# A helical minibinder against a Mucorales AIM32 protein

The target is Altered inheritance of mitochondria protein 32 from Mucorales, or possibly one domain of it. Every structure and binding effect described here is computed, and nothing has been measured.

Target sequence: MFRTTTASIFKKSSISRFYSTHQIPFDKKPFPFSRFEACCPDAEAKQAENGFVPCKSHPFPPVLGKKIDMTDPMTRPTSIRHLVGCIGSDAMEWTRAKVEAIPGIMQSIMTTENQWLKENRPQVPGDKIVLATVSERPAVSNKPDVMLFPEFKVFQGVSSSNGVIDHDSSFYHALESIWQNPYNPLPPLEDWQDIKADTVVLVCTHARRDLRCGKLGPLIVDEFNRVIQEKGLQDRVEVWGTSHFGGHKFAGNLIIHQRGLGGHVYGNVRQCHVPAIVDRHIQHGKVIQEIWRGEVTPPSI

Starting binder, 69 residues: MTYKLDNKKSKKENFKIAKKILKKKYGKKVDKITIEDFLDVILDYFFEDGKTTVSEEQIEKEFKEYLSL

The predicted pose of the binder on its target:
């Protein structure tokens, strides 16, 4: 069941009355929060130019003169669902700043959606609340796979003809349901597989889009893999690089999709944060407020 | 004459300006795809920060860094 923000018709009469809306404030969530504790306790007490002092075990790599302002208020993508094209690490899409510039799953989804929108003109603009990225997660076959959150399903081997997704597939029917009724639960997803992990971490590693993501992202992935192995969580947690999803000025970006907690975006993440993210968020369901950008999916729809 | 990118111009107009600036400095070795990708990166970067224009000098500086990818 979707936990909805109640929308209301806003009528102007006085300033104080206009701020008394029926919408749940964006930053009010039922999720538990925890405070960050650095892996080197004294690192929090020191100030660097951008408000974070990394510990000796997790040095911050030099980035090419680009400023990262750790004090900027962070924003999130507007979404309730996330589609992730699984194209592997060697795909030609990684050579471009926009992955949709190369024929492939992202371009096919966009082309098919544009055709559908011309014919259907839905009342709710579904494309505005579905986040779409590609990831380094390999496909099972030579056709791309697509993960869907918060449903935690993967469709293996998406077929298309002339860059248009085949209308006979249950993949197309799921997209059409999302485009038609984005706030509704989907019908049973036949021919989709369950994602066995209860947690999927997607770290921005898209170097062609932003050098900071290209430098920091792989280090964050490596630290996740180290901590996950140390804690014996390999069967519960997947970690993959992903294409850019907005907010590159908060570099150190990642999304955590977790059953029962929804999808959450962190920004300004450093390797030093990773043990705390694994302990607090992944193992104990506590969102770390200091690096939290917001929710990208509810726990369920 | 000093060229600049502008958030009030179309992507095509800004592309033509960037191509002129960068081909003058870097010659024929700068291909169309590299300029397109650079623009997707730099315009989002500067215009997300609230800037309305990007100077010719800044474009040249950012492109030099971009080529180090």

The site is strongly basic. It includes target loop residues Leu64, Lys66, Arg96 to Lys98, His248 and Lys249, and helical residues Arg208, Arg209 and Leu211. The binder meets it mainly with an acidic second helix, joined by its third helix and terminal Leu69. Each candidate is built on the running best and compared with it.

## Helix 2 and its neighbors in helix 3

The first candidate, D37S, underperforms in silico. The binder's Asp37, in helix 2, forms salt bridges with target Arg96 and Arg208 and a hydrogen bond to the Ala97 backbone. With serine, the model finds no reliable placement for the binder. A short, neutral side chain probably cannot hold these arginines together.

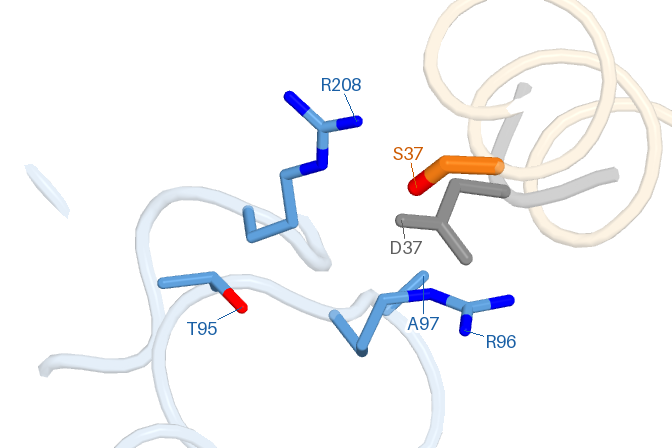
D37S overlaid on the earlier pose near target Arg96, Ala97 and Arg208, with the old side chain gray, the new one orange and target residues blue. Only one of the repeated predictions is pictured each time, with dashes for its possible hydrogen bonds; only those that persist from model to model count as bonds in the text.

Combining D37E with Y66W gives a large predicted loss. Glutamate keeps the charge but reaches farther, while tryptophan replaces a helix 3 tyrosine that lies against target Arg208 and hydrogen-bonds to it. The binding mode becomes uncertain, and either substitution could be responsible.

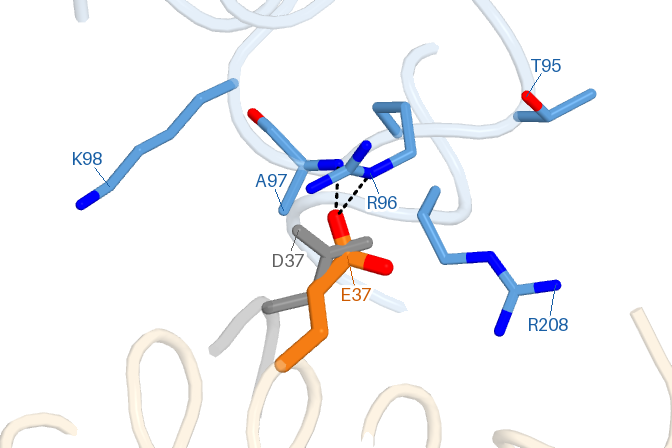
D37E beside target Arg96, Ala97, Lys98 and Arg208.

F47V is predicted to be beneficial and becomes the running best. Neither side chain at this helix 2 position keeps a steady hold on the target, so the effect seems indirect. As the binder resettles, its Asp44 takes over from Asp40 in pairing with target Lys98, and its Lys11 moves away from that like charge. Binder Tyr45 leaves target Lys66 and hydrogen-bonds to Asp210 and the Arg209 backbone.

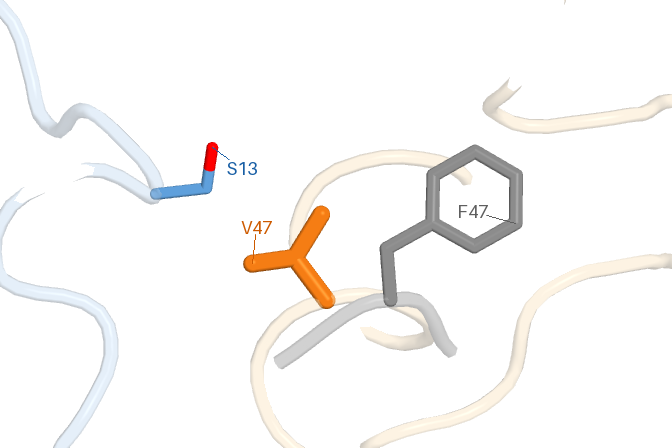
F47V with the old binder overlaid on the new pose, and target Ser13 drawn.

With V41A, the binder is much less likely to bind, by the model. Alanine still touches target Arg209, as valine does, but the pose moves. Binder Glu36, Asp44 and Tyr45 lose their links to target Arg96, Lys98 and Asp210, respectively. Valine's bulk may set helix 2 at the right distance for those interactions.

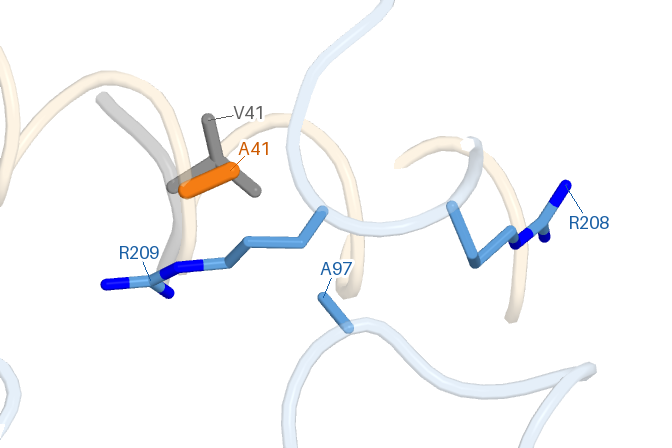
V41A beside target Ala97, Arg208 and Arg209.

E48L together with Y66E is predicted to destabilize the complex severely. In the running best, binder Glu48 rests against target Gly246 and His248 and hydrogen-bonds to the backbone of Gly247 and His248, which a leucine side chain cannot do. Binder Tyr66 bonds to the target's Arg208 backbone. No dependable pose remains, and the two effects cannot be separated.

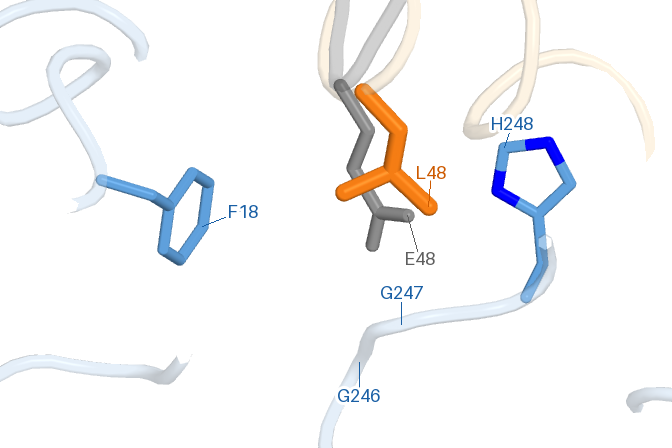
E48L overlaid on the earlier pose near target Gly246, Gly247 and His248.

Y66D alone also brings a large predicted loss, with no well-defined complex. An acid near target Arg208 might seem attractive, but the tyrosine's partner is the backbone. Aspartate is probably too short and too charged to take the ring's place.

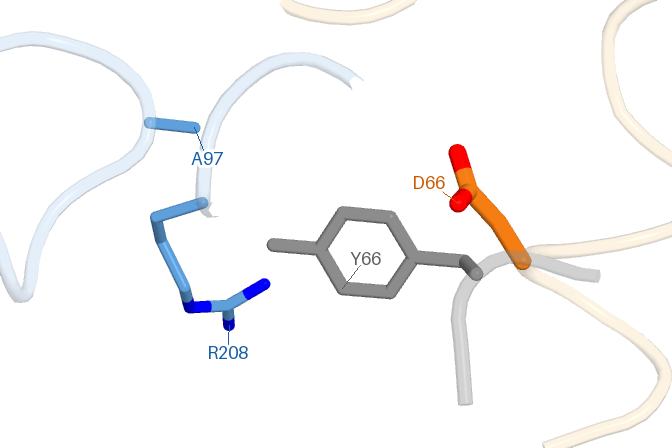
Y66D with target Ala97 and Arg208.

D40Y is predicted to be deleterious. Aspartate at this helix 2 position lies against target Lys98, and tyrosine extends the contact to Ala97. However, the binder shifts, breaking the salt bridges from its Glu36 and Asp44 and the bond from its Glu48 to the target's Gly247 backbone. The added packing apparently does not repay these polar losses.

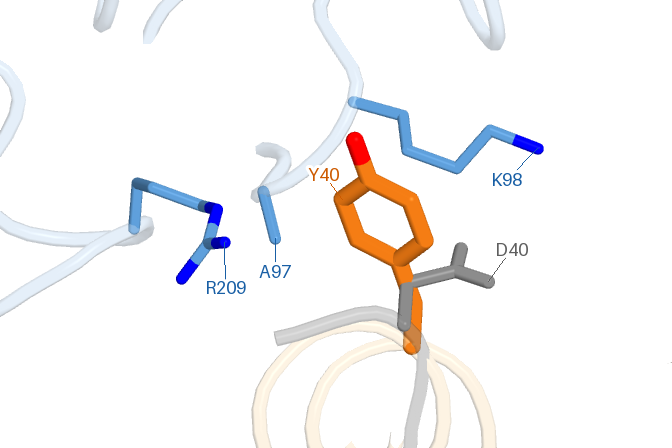
D40Y beside target Ala97, Lys98 and Arg209.

The next candidate, D49A, underperforms badly in silico. Binder Asp49 hydrogen-bonds to target His248 and forms a salt bridge with Lys249. Alanine can do neither, and the model no longer places the binder with confidence, suggesting that this end of helix 2 needs a polar anchor.

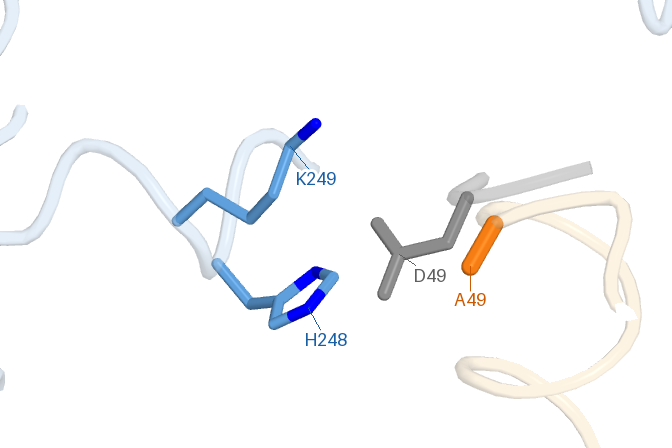
D49A overlaid on the earlier pose near target His248 and Lys249.

## The C-terminus and the central contacts

For L69D, the prediction is a large loss. The binder's last residue, in a loop, packs against target Leu211, and aspartate leaves the pose unresolved. Putting a charge beside that hydrophobic side chain is plausibly costly, even in a basic site.

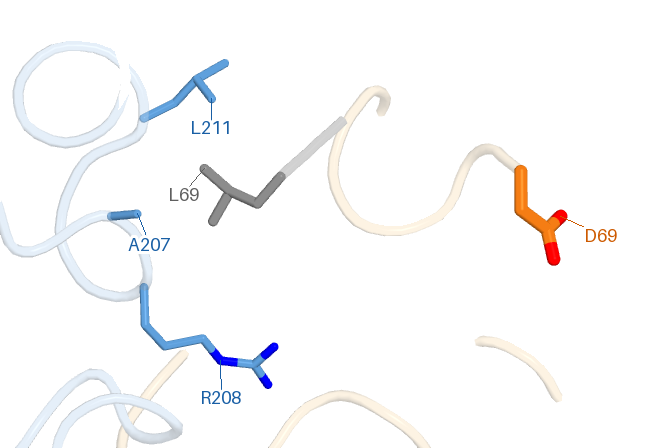
L69D overlaid on the earlier pose near target Ala207, Arg208 and Leu211.

Y45N with Y66F outperforms the running best in silico, and both are carried forward. Binder Asn45 gives up tyrosine's bond to target Asp210 but still hydrogen-bonds to Arg209 and lies against His248. Phe66, lacking the hydroxyl, only grazes target Arg208, and the adjusted pose drops the salt bridge from binder Asp44 to target Arg209. These contacts do not explain the gain, and neither substitution can be credited alone.

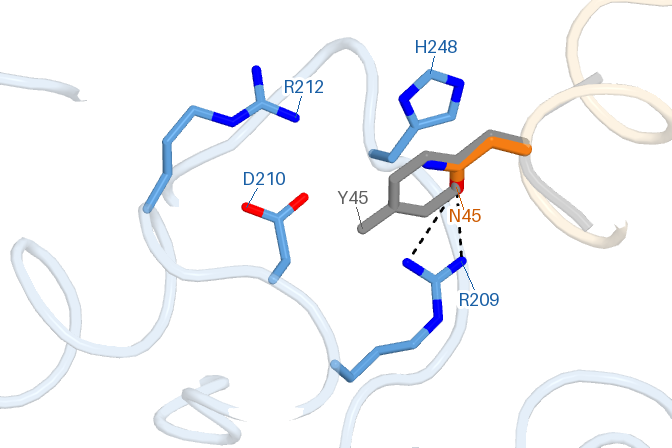
Y45N among target Arg209, Asp210, Arg212 and His248.

D37Q is predicted to be strongly deleterious. Glutamine keeps only a hydrogen bond to target Arg208, giving up the salt bridges and the Ala97 backbone bond. Binder Ile33 and Glu36 also come away from target Arg96, although Glu48 gains contact with target Gly246. As with serine, a neutral group seems a poor replacement for the carboxylate.

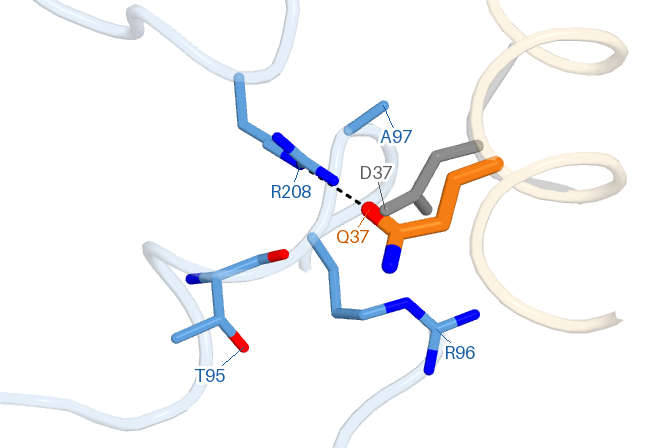
D37Q beside target Arg96, Ala97 and Arg208.

L69Y yields a predicted gain and joins the running best. Leucine at this point touches target Leu64 and Leu211, while tyrosine touches only Leu211. In the shifted pose, binder Asn45 gains a backbone hydrogen bond with target His248. The benefit may come from this reseating as much as from the ring.

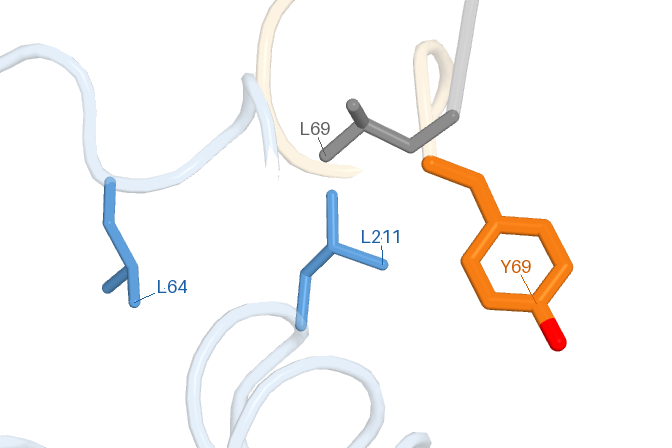
L69Y with target Leu64 and Leu211.

Y69N is predicted to be neutral, so tyrosine stays. Asparagine makes no lasting contact with the target, and binder Phe66 loses its packing against target Arg208. Contact with Leu211 therefore looks dispensable here. Since asparagine and aspartate are similar in size, the earlier penalty more likely reflects charge, though the backgrounds differ.

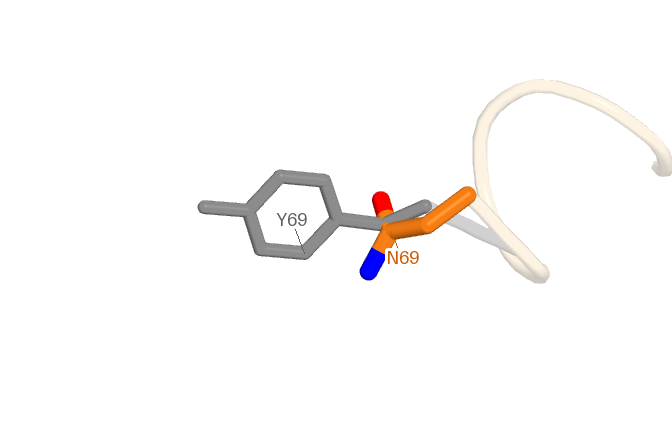
Y69N with the old binder overlaid on the new pose, and no target residue near enough to draw.

V41W makes the binder far less likely to bind, by the model. Valine fits against target Arg209, whereas tryptophan yields no credible arrangement, presumably through crowding. Taken with alanine, this suggests a narrow size preference.

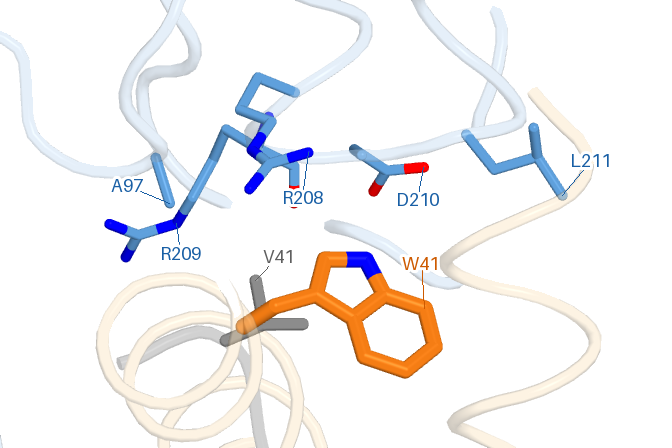
V41W among target Ala97, Arg208, Arg209, Asp210 and Leu211.

## Helix 1 and the charged face

N14A is predicted to stabilize the complex and is kept. This helix 1 position has no steady target contact before or after. Alanine favors helices and may subtly change how the binder sits. Binder Glu62 and Glu65 gain salt bridges with target Lys66. Against that, binder Lys11 again approaches target Lys98, and Asn45's backbone bond and Phe66's packing are lost.

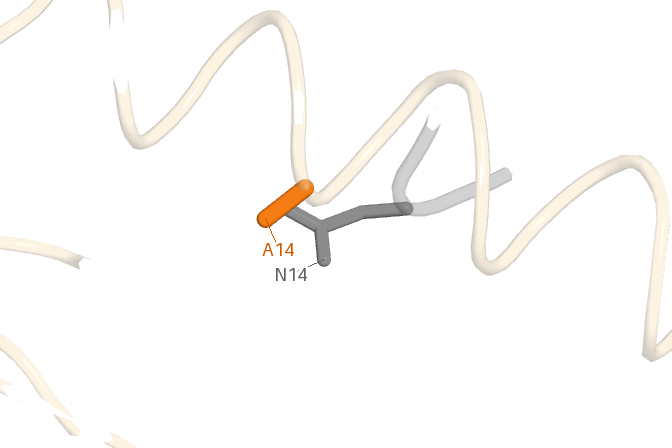
N14A, with no target residue near enough to draw.

A predicted loss follows D44Y. The helix 2 aspartate pairs with target Lys98, while tyrosine merely brushes Arg209. Binder Glu48 also stops packing against target His248. A new hydrogen bond from binder Thr34 to target Arg208 and relief of the Lys11 repulsion apparently fail to compensate.

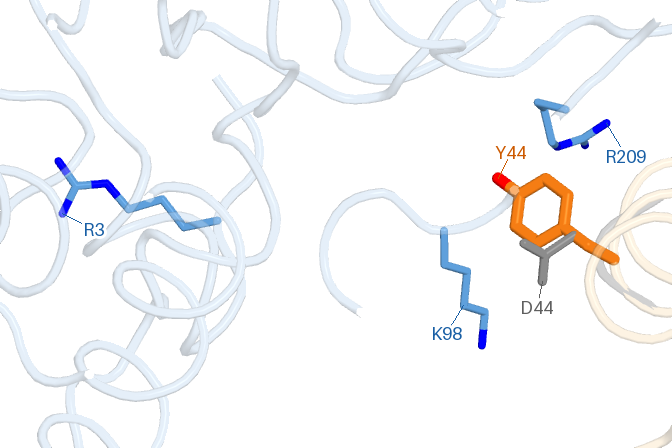
D44Y with target Arg3, Lys98 and Arg209.

D37K paired with E62D underperforms by a wide margin in silico, leaving no trustworthy pose. Lysine puts a positive charge between target Arg96 and Arg208, and aspartate shortens the helix 3 side chain that reaches target Lys66. Charge reversal is the likelier cause, given the other results at position 37, but it is not isolated.

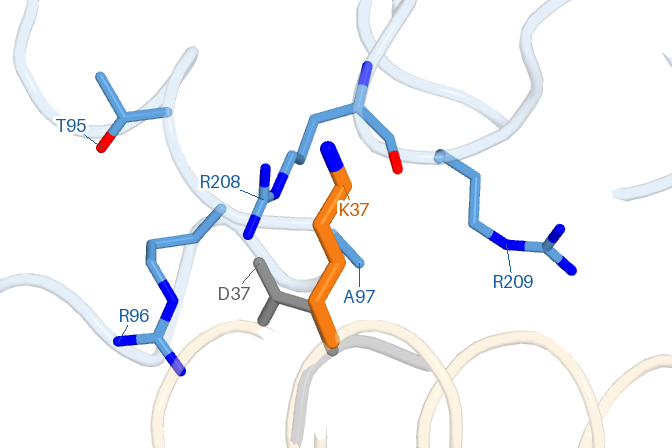
D37K overlaid on the earlier pose near target Arg96, Ala97, Arg208 and Arg209.

## What the target favors

The best design carries N14A, Y45N, F47V, Y66F and L69Y. It far outperforms the start in silico, and its interface is modelled with confidence.

Final binder: MTYKLDNKKSKKEAFKIAKKILKKKYGKKVDKITIEDFLDVILDNFVEDGKTTVSEEQIEKEFKEFLSY

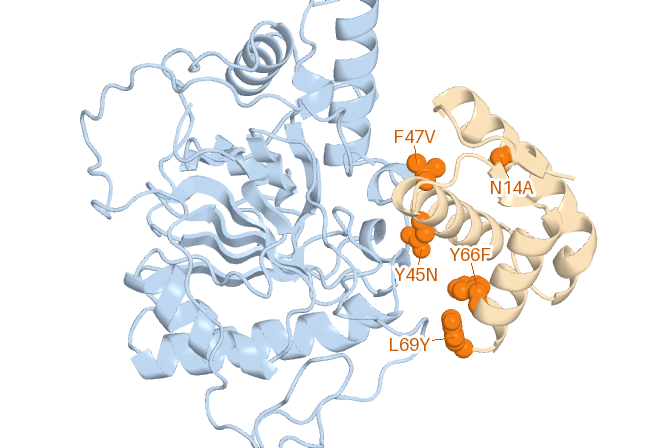
The final complex, with the target pale blue, the binder pale orange and the substituted side chains as orange spheres.

The predictions favor an acidic helix 2 centered on binder Asp37, between target Arg96 and Arg208. Binder Asp44 serves target Lys98, Asp49 serves the His248 and Lys249 loop, and a medium-sized valine at 41 fits against target Arg209. Binder Glu36, Glu48, Glu62 and Glu65 add polar contacts, though none is tested alone.

Elsewhere, the model favors valine at binder position 47, alanine at 14, Asn45 together with Phe66, and an uncharged residue at 69. It disfavors removing the charge at 37 or 49, placing tyrosine at 40 or 44, and making position 41 much smaller or larger. Basic as the site is, aspartate at 66 or 69 is also predicted to be costly, so acids belong where they can reach a specific partner.